User: Which surface does this minibinder cover on its target, a bacterial ribosomal subunit interface protein?

Target sequence: MMRVIFKNLDESTFARDLAIERLASVTERFPDLQNHRIDTTLSMENSPHQAGPDFFTVKVFINGKRYKSLILQKSAPSLYIALADVVEHLLEKLNRYGDKKRVKNQSKARKEKSIIAKVQDMKM

Starting binder: ESSFFRALRRFIAAVRKERPDLAPLVRALLRATRKAGGREVTPEILAILAAIFSTLDSSKEPLSPELRRAKRQMKFEYSVEEARRLA

Predicted structure:
């Protein structure tokens, strides 16, 4: 279940749909997320003590059986960049979980390959 | 009224009130909005907004709470339009 929260901003149908679309690309790559709660909070930070540009902040909260209270946040000068950065960070995090599993499988494959090479060398 | 043009209306009002020195840019923005029929976000509208943002962001003094809020919401809608064009 995906939800988009606007913090101190008026809601935008396009921004909601964009955030859902970007996060949906992640859930398609990592199907384990399909049964997770995914909350995306869109905000802009102001500094009340100084003038200057505002920053977009995108915060993603994921909670379910596989991933417990996973929180990622990125800030950027534009919504497009902030969304891209948080998606990239999320993919990196999720790949690390998959990397632990993939590394184990690769070790098994390398061990099998090594055994085959030894057998071939003995025939020479 | 789209959220973009609602934010624009509020932003224009806040800029006119607090920064009357930006009247030429506000007039250009209003003309561009009429040219677009009040329904289409055009590159001209975005370019004029960027000029106003740059001027406000260079201000040495803090903006009023009203103008800061209007600027924040307008920059949000501006960035949504940028993302729409890239999508």
């Amino acid at each position: 279940m995906m939800r988009v929260i606007f913090k101190n901003l008026d809601e935008s149908t396009f921004a909601r749909d964009l955030a859902i679309e970007r996060l949906a690309s992640v859930t398609e790559r990592f199907p384990d997320l399909q049964n997770h709660r995914i909350d995306t909070t869109l905000s802009m930070e102001n500094s009340p003590h100084q003038a200057g540009p505002d920053f977009f902040t995108v915060k993603v909260f994921i909670n379910g059986k596989r991933y417990k209270s996973l929180i990622l946040q990125k800030s950027a000068p534009s919504l497009y960049i902030a969304l891209a950065d948080v998606v990239e960070h999320l993919l990196e995090k999720l790949n690390r979980y998959g990397d632990k599993k993939r590394v184990k499988n690769q070790s098994k494959a390398r061990k099998e390959k090594s055994i085959i090479a030894k057998v071939q060398d003995m025939k020479m | 009224e789209s959220s973009f043009f609602r934010a624009l209306r509020r932003f224009i009002a806040a800029v006119r009130k607090e920064r009357p020195d930006l009247a030429p840019l506000v007039r250009a923005l209003l003309r561009a909005t009429r040219k677009a029929g009040g329904r289409e976000v055009t590159p001209e509208i975005l370019a004029i907004l960027a000029a106003i943002f740059s001027t406000l962001d260079s201000s040495k003094e803090p903006l009023s709470p009203e103008l800061r809020r209007a600027k924040r919401q307008m920059k949000f809608e501006y960035s949504v339009e940028e993302a729409r064009r890239l999508a």

Model: It covers a largely hydrophobic patch that includes target Phe6, Leu9, Phe14, Ala15, Met44, Phe56 and Tyr80, along with the acidic loop residues Asp10 and Asp54. The binder's fourth helix supplies most of the starting contacts. All structures and outcomes here are computed, not measured.

User: What does Leu86Ala do to the binder?

Model: Predicted binding is essentially unchanged. Leu86, at the end of the fourth helix, rests against target Tyr80, and alanine gives up that contact, apparently at little cost. The starting design remains the baseline, meaning the best design so far, on which each candidate is built.

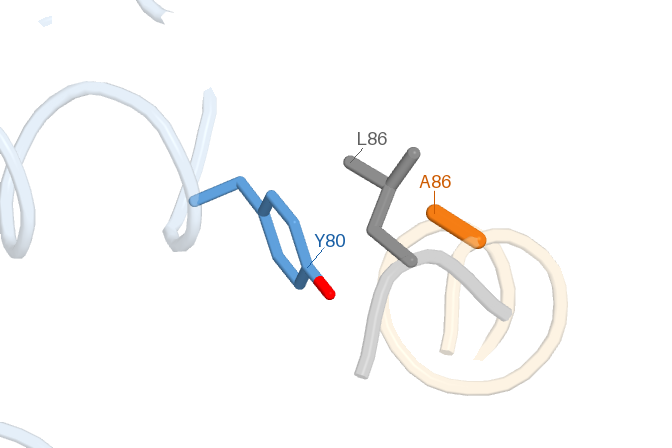
Leu86Ala beside target Tyr80, with the old side chain gray, the new one orange and the target's residues blue. Here and below, any dashes link polar atoms that lie close in one sampled model; the discussion ignores those that don't recur across predictions.

User: What about Leu63Phe, in a loop?

Model: That brings a predicted gain and enters the baseline. Neither side chain has a lasting contact with the target, so the interface contacts do not explain the result.

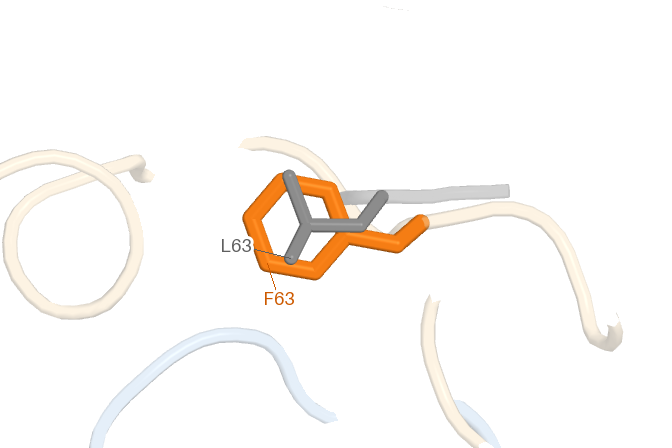
Leu63Phe, with no target residue near enough to draw.

User: How does Lys75Tyr fare in the fourth helix?

Model: It is predicted to bind worse, so lysine stays. Lys75 forms a salt bridge with target Asp54. Tyrosine lies against target Met44 and Asp54 but carries no positive charge, and its packing probably cannot make up for the lost pairing.

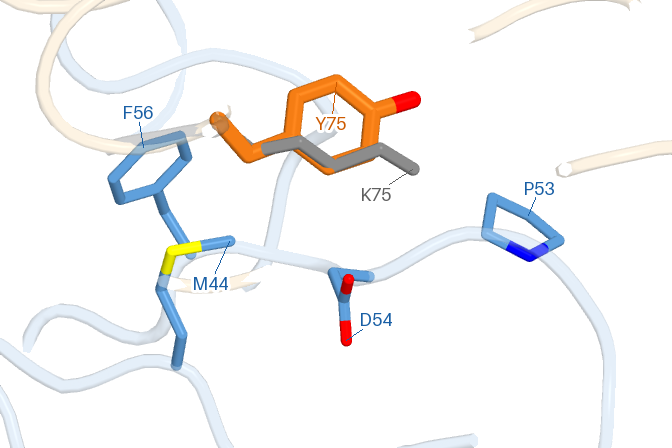
Lys75Tyr with target Met44, Pro53, Asp54 and Phe56.

User: And Arg84Leu, farther along that helix?

Model: The calculation disfavors it, and it is dropped. Both side chains touch target Phe14. Elsewhere, binder Val80 gains contact with target Ala15, but binder Lys71 loses its salt bridge to target Asp54 and binder Phe76 leaves target Ser12. Those indirect changes may account for the loss.

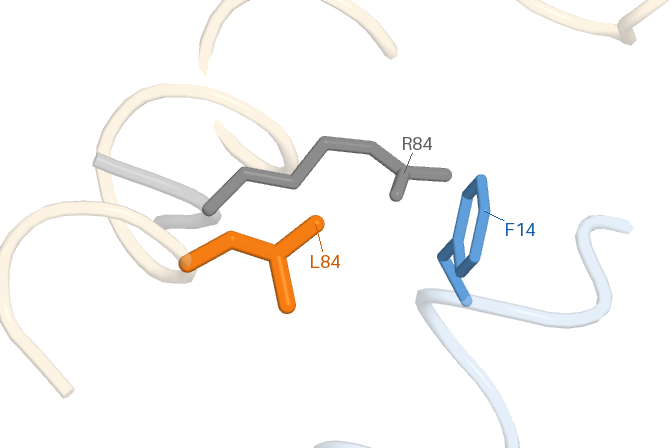
Arg84Leu next to target Phe14.

User: What happens with Asp21Glu and Lys35Arg together?

Model: The candidate is level with the baseline in silico and is not adopted. Both replacements preserve charge, and neither position, in a loop and the second helix respectively, engages the target before or after.

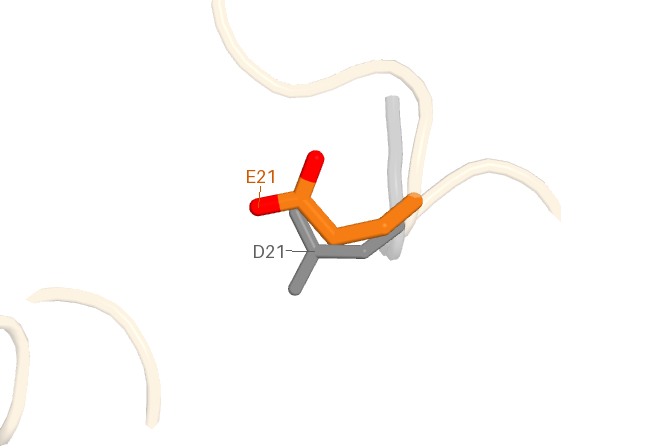
Asp21Glu, with no target residue within drawing range.

User: Suppose Arg39Lys is paired with Val80Ala?

Model: The result is a large predicted loss, and both are discarded. Binder Arg39 is a loop residue without steady target contact, while Val80, in the fourth helix, leans on target Phe14. Reduced hydrophobic packing is a plausible cause, but the new complex cannot be modelled reliably and the two effects cannot be separated.

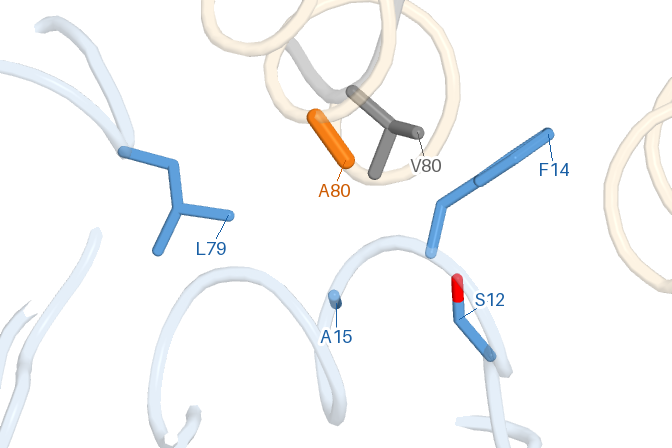
Val80Ala among target Ser12, Phe14, Ala15 and Leu79.

User: How about Asp57Ala with Glu81Val?

Model: This pair outperforms the baseline in silico and is carried forward. In the third helix, position 57 loses its contact with target Pro53. In the fourth, Val81 reaches target Phe14, which glutamate did not, and a nonpolar side chain suits that ring.

The binder also shifts. Its Ser3 gains hydrogen bonds to target Ser12 and the Thr13 backbone, while the losses include its Lys71 salt bridge and the hydrogen bond from its Ser79 to the target Leu79 backbone. Either replacement could be responsible, perhaps through that shift.

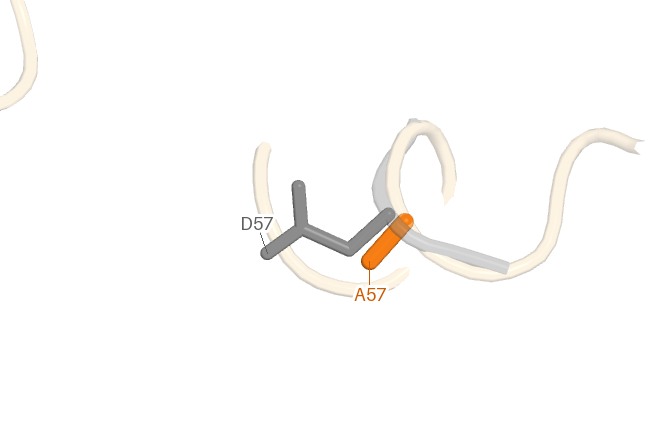
Asp57Ala, with the old binder laid onto the new pose and no target residue close enough to show.

User: What do Ala83Trp and Arg84Met do in the fourth helix?

Model: Together they are inferior by the score and are not kept. Trp83 lies against target Leu18 and Tyr80, and Met84 meets target Phe14, which arginine only grazed. However, the backbone hydrogen bond from position 83 to target Arg22 disappears, as do the links from binder Ser3 to target Thr13 and binder Phe4 to target Phe14. The added bulk may unseat the binder, even though its Lys71 salt bridge returns.

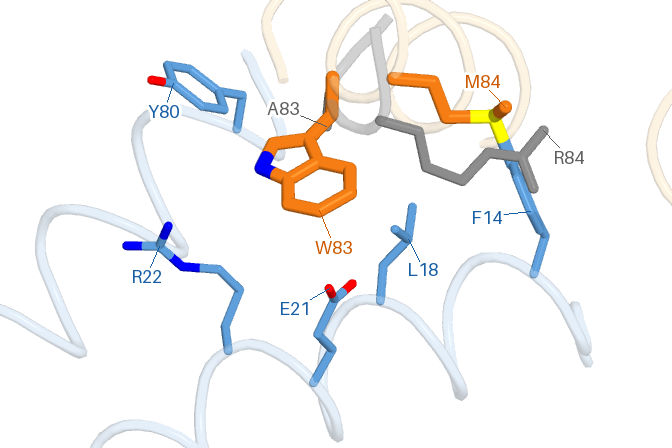
Ala83Trp and Arg84Met with target Phe14, Leu18, Glu21, Arg22 and Tyr80.

User: And the combination of Arg10Asn, Lys75His and Phe76Val?

Model: It is predicted to bind far worse, so the baseline stands. Binder Arg10, in the first helix, and Lys75 normally pair with target Asp10 and Asp54, while binder Phe76 nestles among target Phe6, Leu9, Ala15, Leu42 and Phe56. No trustworthy placement emerges for the candidate. Removing the charges while shrinking the central hydrophobic side chain probably takes away too much, though the share of each is unknown.

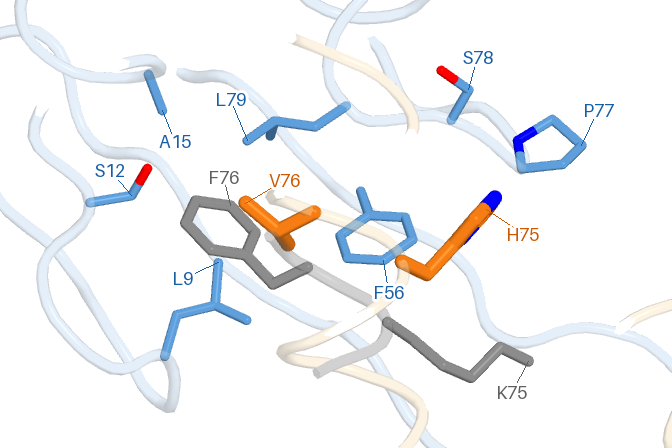
Phe76Val and Lys75His near target residues including Leu9, Ala15, Phe56 and Leu79.

User: What comes of Ser2Ala, Gln73Tyr and Ser79Gly?

Model: The calculation strongly disfavors them, and none is retained. In the baseline, binder Ser2 just brushes target Phe14, binder Gln73 hydrogen-bonds to the target Asp10 backbone, and binder Ser79 touches target Phe56. Tyrosine may spoil that hydrogen bond and glycine may loosen the fourth helix, but the new structure is too uncertain to tell.

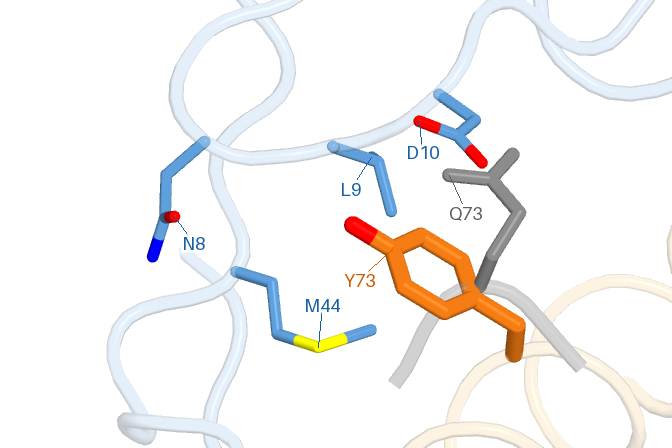
Gln73Tyr with target Asn8, Leu9, Asp10 and Met44.

User: What if Val80Ala and Arg84Leu are combined?

Model: They give a large predicted gain and form the new baseline. Ala80 keeps contact with target Phe14 and Ala15 while releasing Leu79, and Leu84 settles against target Phe14 and Leu18, which arginine hardly reached. Binder Val41, Arg72 and Phe76 pick up target Phe14, Asn46 and Ser12 respectively, although binder Ser3 loses its hydrogen bond to that serine.

Both replacements appeared in earlier losing candidates. Their pairing, or the intervening shift in pose, may let a small residue sit close while leucine covers the neighboring hydrophobic surface.

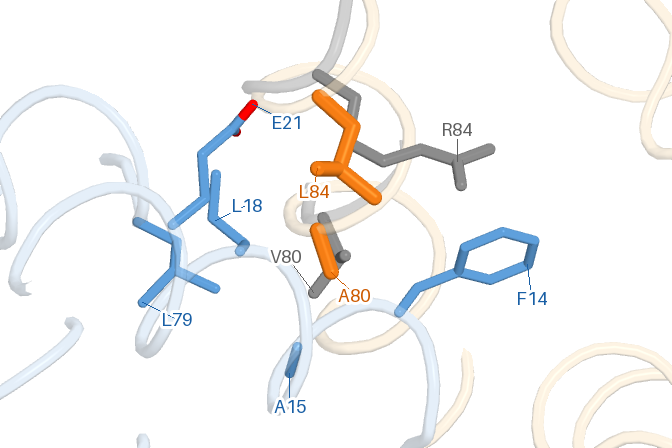
Val80Ala and Arg84Leu with target Phe14, Ala15, Leu18, Glu21 and Leu79.

User: How do Phe4Leu and Leu86Phe compare with that?

Model: They underperform in silico and are set aside. In the first helix, Leu4 still touches target Phe14, but Phe86 loses leucine's contact with target Tyr80. Alanine lost that contact without penalty earlier, so the cause may instead be the missing ring at position 4 or the bulk at 86.

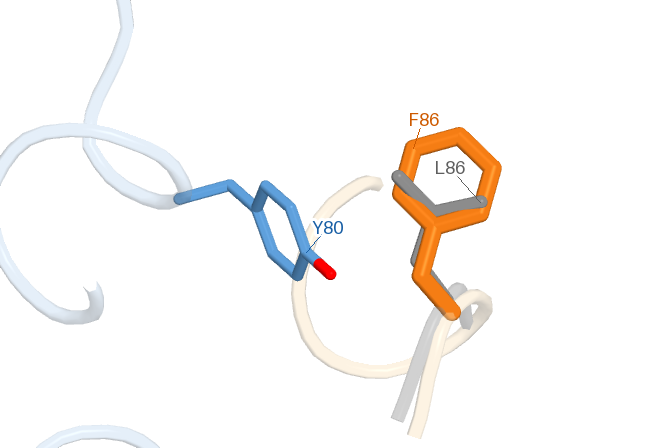
Leu86Phe and target Tyr80.

User: What is the effect of Ser3Gln with Ala83Ile?

Model: This candidate is far inferior by the score, leaving the baseline as it is. Gln3, in the first helix, adds contact with target Glu11 and hydrogen-bonds to the side chain of target Thr13 instead of its backbone. Ile83 adds target Leu79 but loses the backbone bond to target Arg22, and binder Leu86 parts from target Tyr80. As with tryptophan, position 83 may be short of room, though glutamine could also contribute.

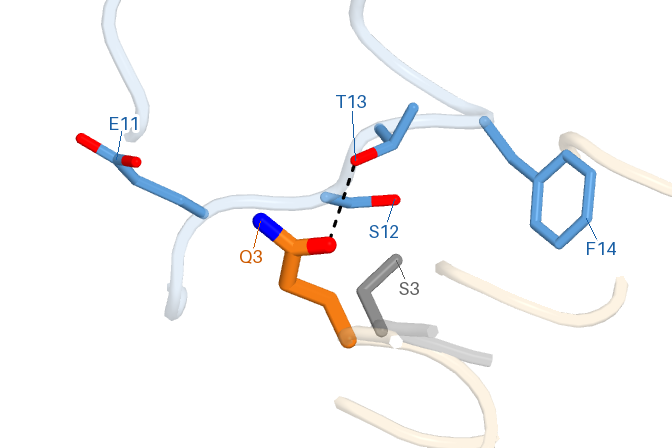
Ser3Gln alongside target Glu11, Ser12, Thr13 and Phe14.

User: And Thr55Arg, Ser58Gly and Ser79Ala?

Model: The calculation shows no real preference, so they are not carried forward. Positions 55 and 58, in the third helix, stay off the target. Ala79 still meets target Phe56 but cannot make the hydrogen bond to the target Leu79 backbone that serine makes in this baseline, which suggests that bond is dispensable. Binder Arg72 also slips off target Asn46.

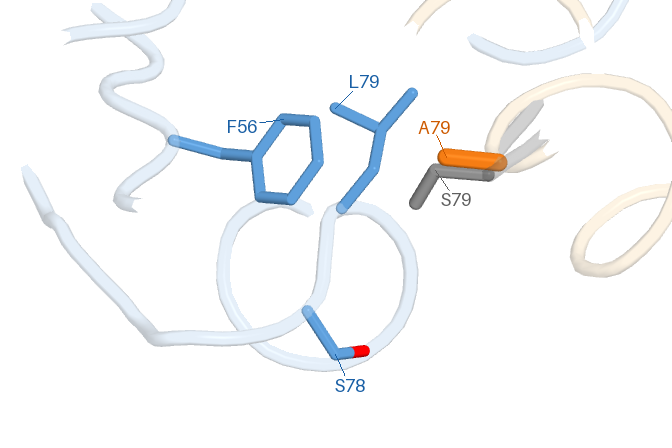
Ser79Ala with target Phe56, Ser78 and Leu79.

User: What does Leu8Ala do alone?

Model: Predicted binding holds steady, and leucine stays. This first-helix position makes no persistent target contact with either side chain.

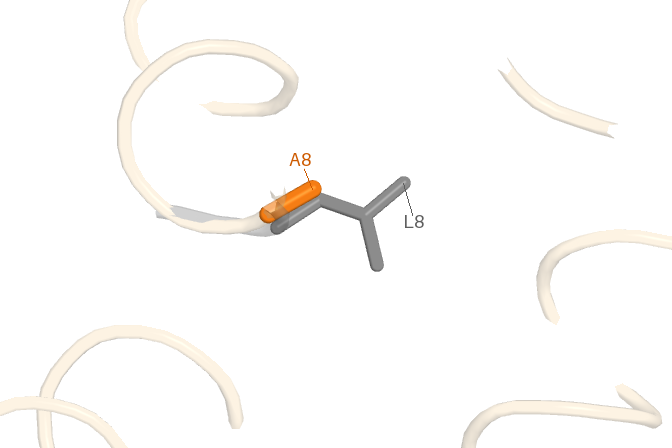
Leu8Ala, with no target residue near enough to appear.

User: How does Arg72Gly with Ala80Leu turn out?

Model: It underperforms by a wide margin in silico and is rejected. Binder Arg72, in the fourth helix, hydrogen-bonds to the target Asn8 backbone and lies across target Leu9, Met44 and Asn46. Glycine has no side chain to do this, and leucine may crowd the spot where Ala80 meets target Phe14 and Ala15. Without a dependable model of the complex, both remain inferences.

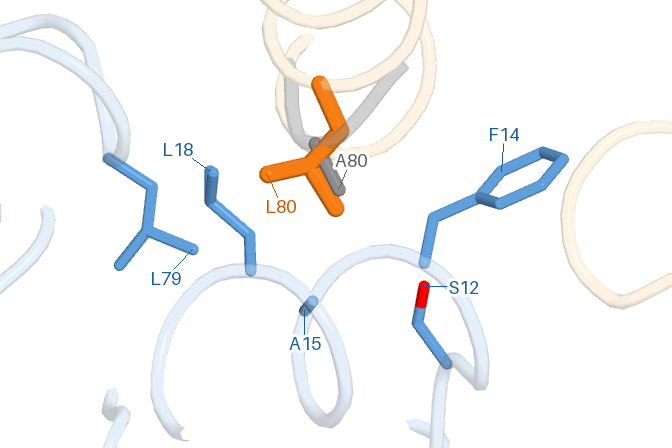
Ala80Leu among target Ser12, Phe14, Ala15, Leu18 and Leu79.

User: What about Arg72Tyr, Ser79Ala and Leu84Ser?

Model: The candidate is predicted to bind better and becomes the baseline. Tyr72 still covers target Leu9, Met44 and Asn46, and hydrogen-bonds to the backbone of Met44 in place of Asn8. Binder Arg69 takes over bonding to target Asn8, and binder Ser3 gains a bond to target Thr13.

Ala79 stays on target Phe56 without serine's hydrogen bond, Ser84 only skims target Phe14 and Leu18, and binder Ala83 loses target Leu18 and Arg22. The aromatic packing and new hydrogen bonds may outweigh these losses, but no replacement can be credited alone.

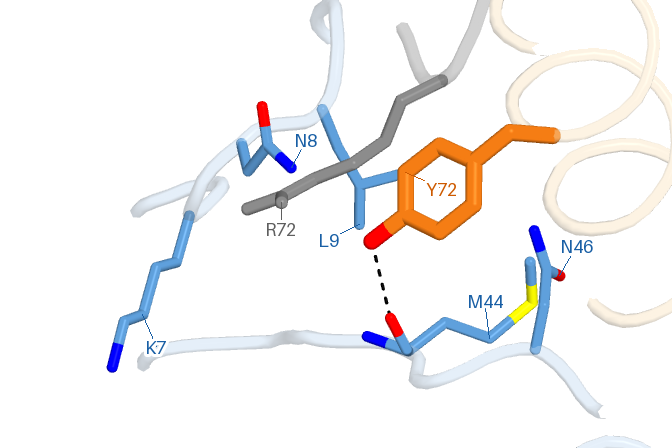
Arg72Tyr with target Lys7, Asn8, Leu9, Met44 and Asn46.

User: What follows from Ala50Asp and Ala57Ile in the third helix?

Model: They roughly tie with the baseline by the score and are left out. Position 50 is off the interface either way. Ile57 loses alanine's contact with target Ala51, which seems to matter little.

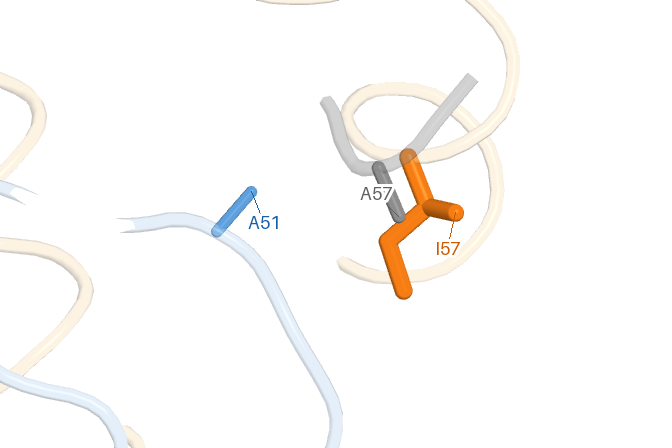
Ala57Ile and target Ala51.

User: And Ala80Phe with Ser84Met?

Model: The predicted loss is large, and neither is kept. Binder Ala80 fits against target Phe14 and Ala15, while Ser84 sits at the edge of the interface. The candidate cannot be placed with confidence, but a phenyl ring probably overfills the space at 80, consistent with the candidate carrying leucine there. Methionine's part is unresolved.

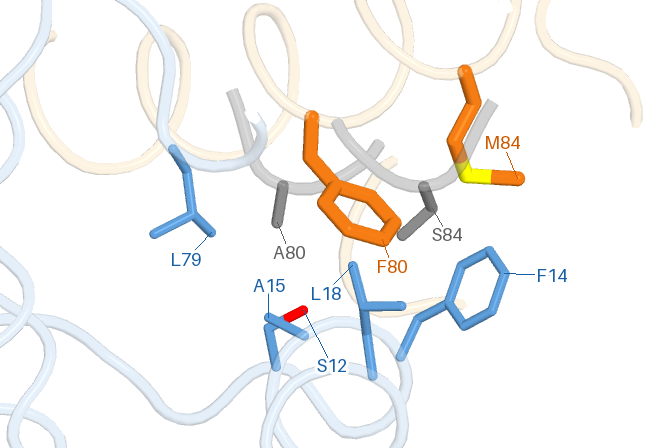
Ala80Phe and Ser84Met with target Ser12, Phe14, Ala15, Leu18 and Leu79.

User: Which design is best overall?

Model: It is the one carrying Asp57Ala, Leu63Phe, Arg72Tyr, Ser79Ala, Val80Ala, Glu81Val and Arg84Ser. It is predicted to bind far better than the start, with a confidently modelled interface.

Final binder: ESSFFRALRRFIAAVRKERPDLAPLVRALLRATRKAGGREVTPEILAILAAIFSTLASSKEPFSPELRRAKYQMKFEYAAVEASRLA

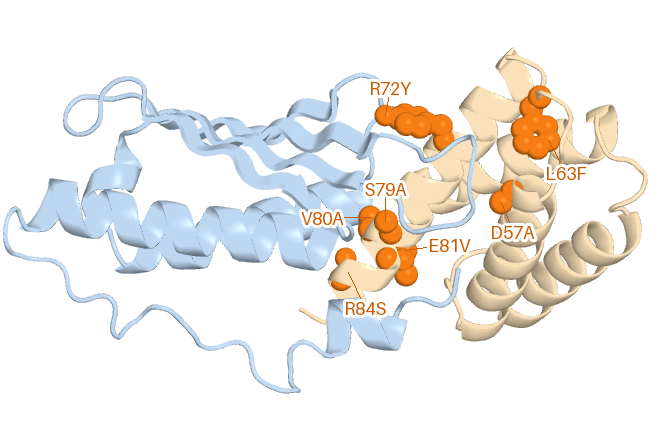
The final complex, with the target pale blue, the binder pale orange and side chains that differ from the start as orange spheres.

User: So what does this target want from a binder?

Model: The predictions favor a helix with aromatic side chains on the hydrophobic patch: binder Phe76 among target Phe6, Leu9, Leu42 and Phe56, and binder Tyr72 across target Leu9 and Met44. Small residues at binder positions 79, 80 and 83 appear to let that helix lie close, while nonpolar Phe4, Val41 and Val81 of the binder gather around target Phe14.

At the rim, the favored design pairs binder Arg10 and Arg69 with target Asp10, and binder Lys75 with target Asp54. Binder Ser3, Arg69, Gln73 and Glu77 supply hydrogen bonds along the target stretch from Asn8 to Thr13.

The calculations disfavor tyrosine in place of Lys75, as well as candidates with bulk at 80 or 83 or much smaller side chains at 72 or 76, although those size preferences come from combined replacements. Position 84 depends on context, so a replacement there is best judged together with its neighbors and the pose.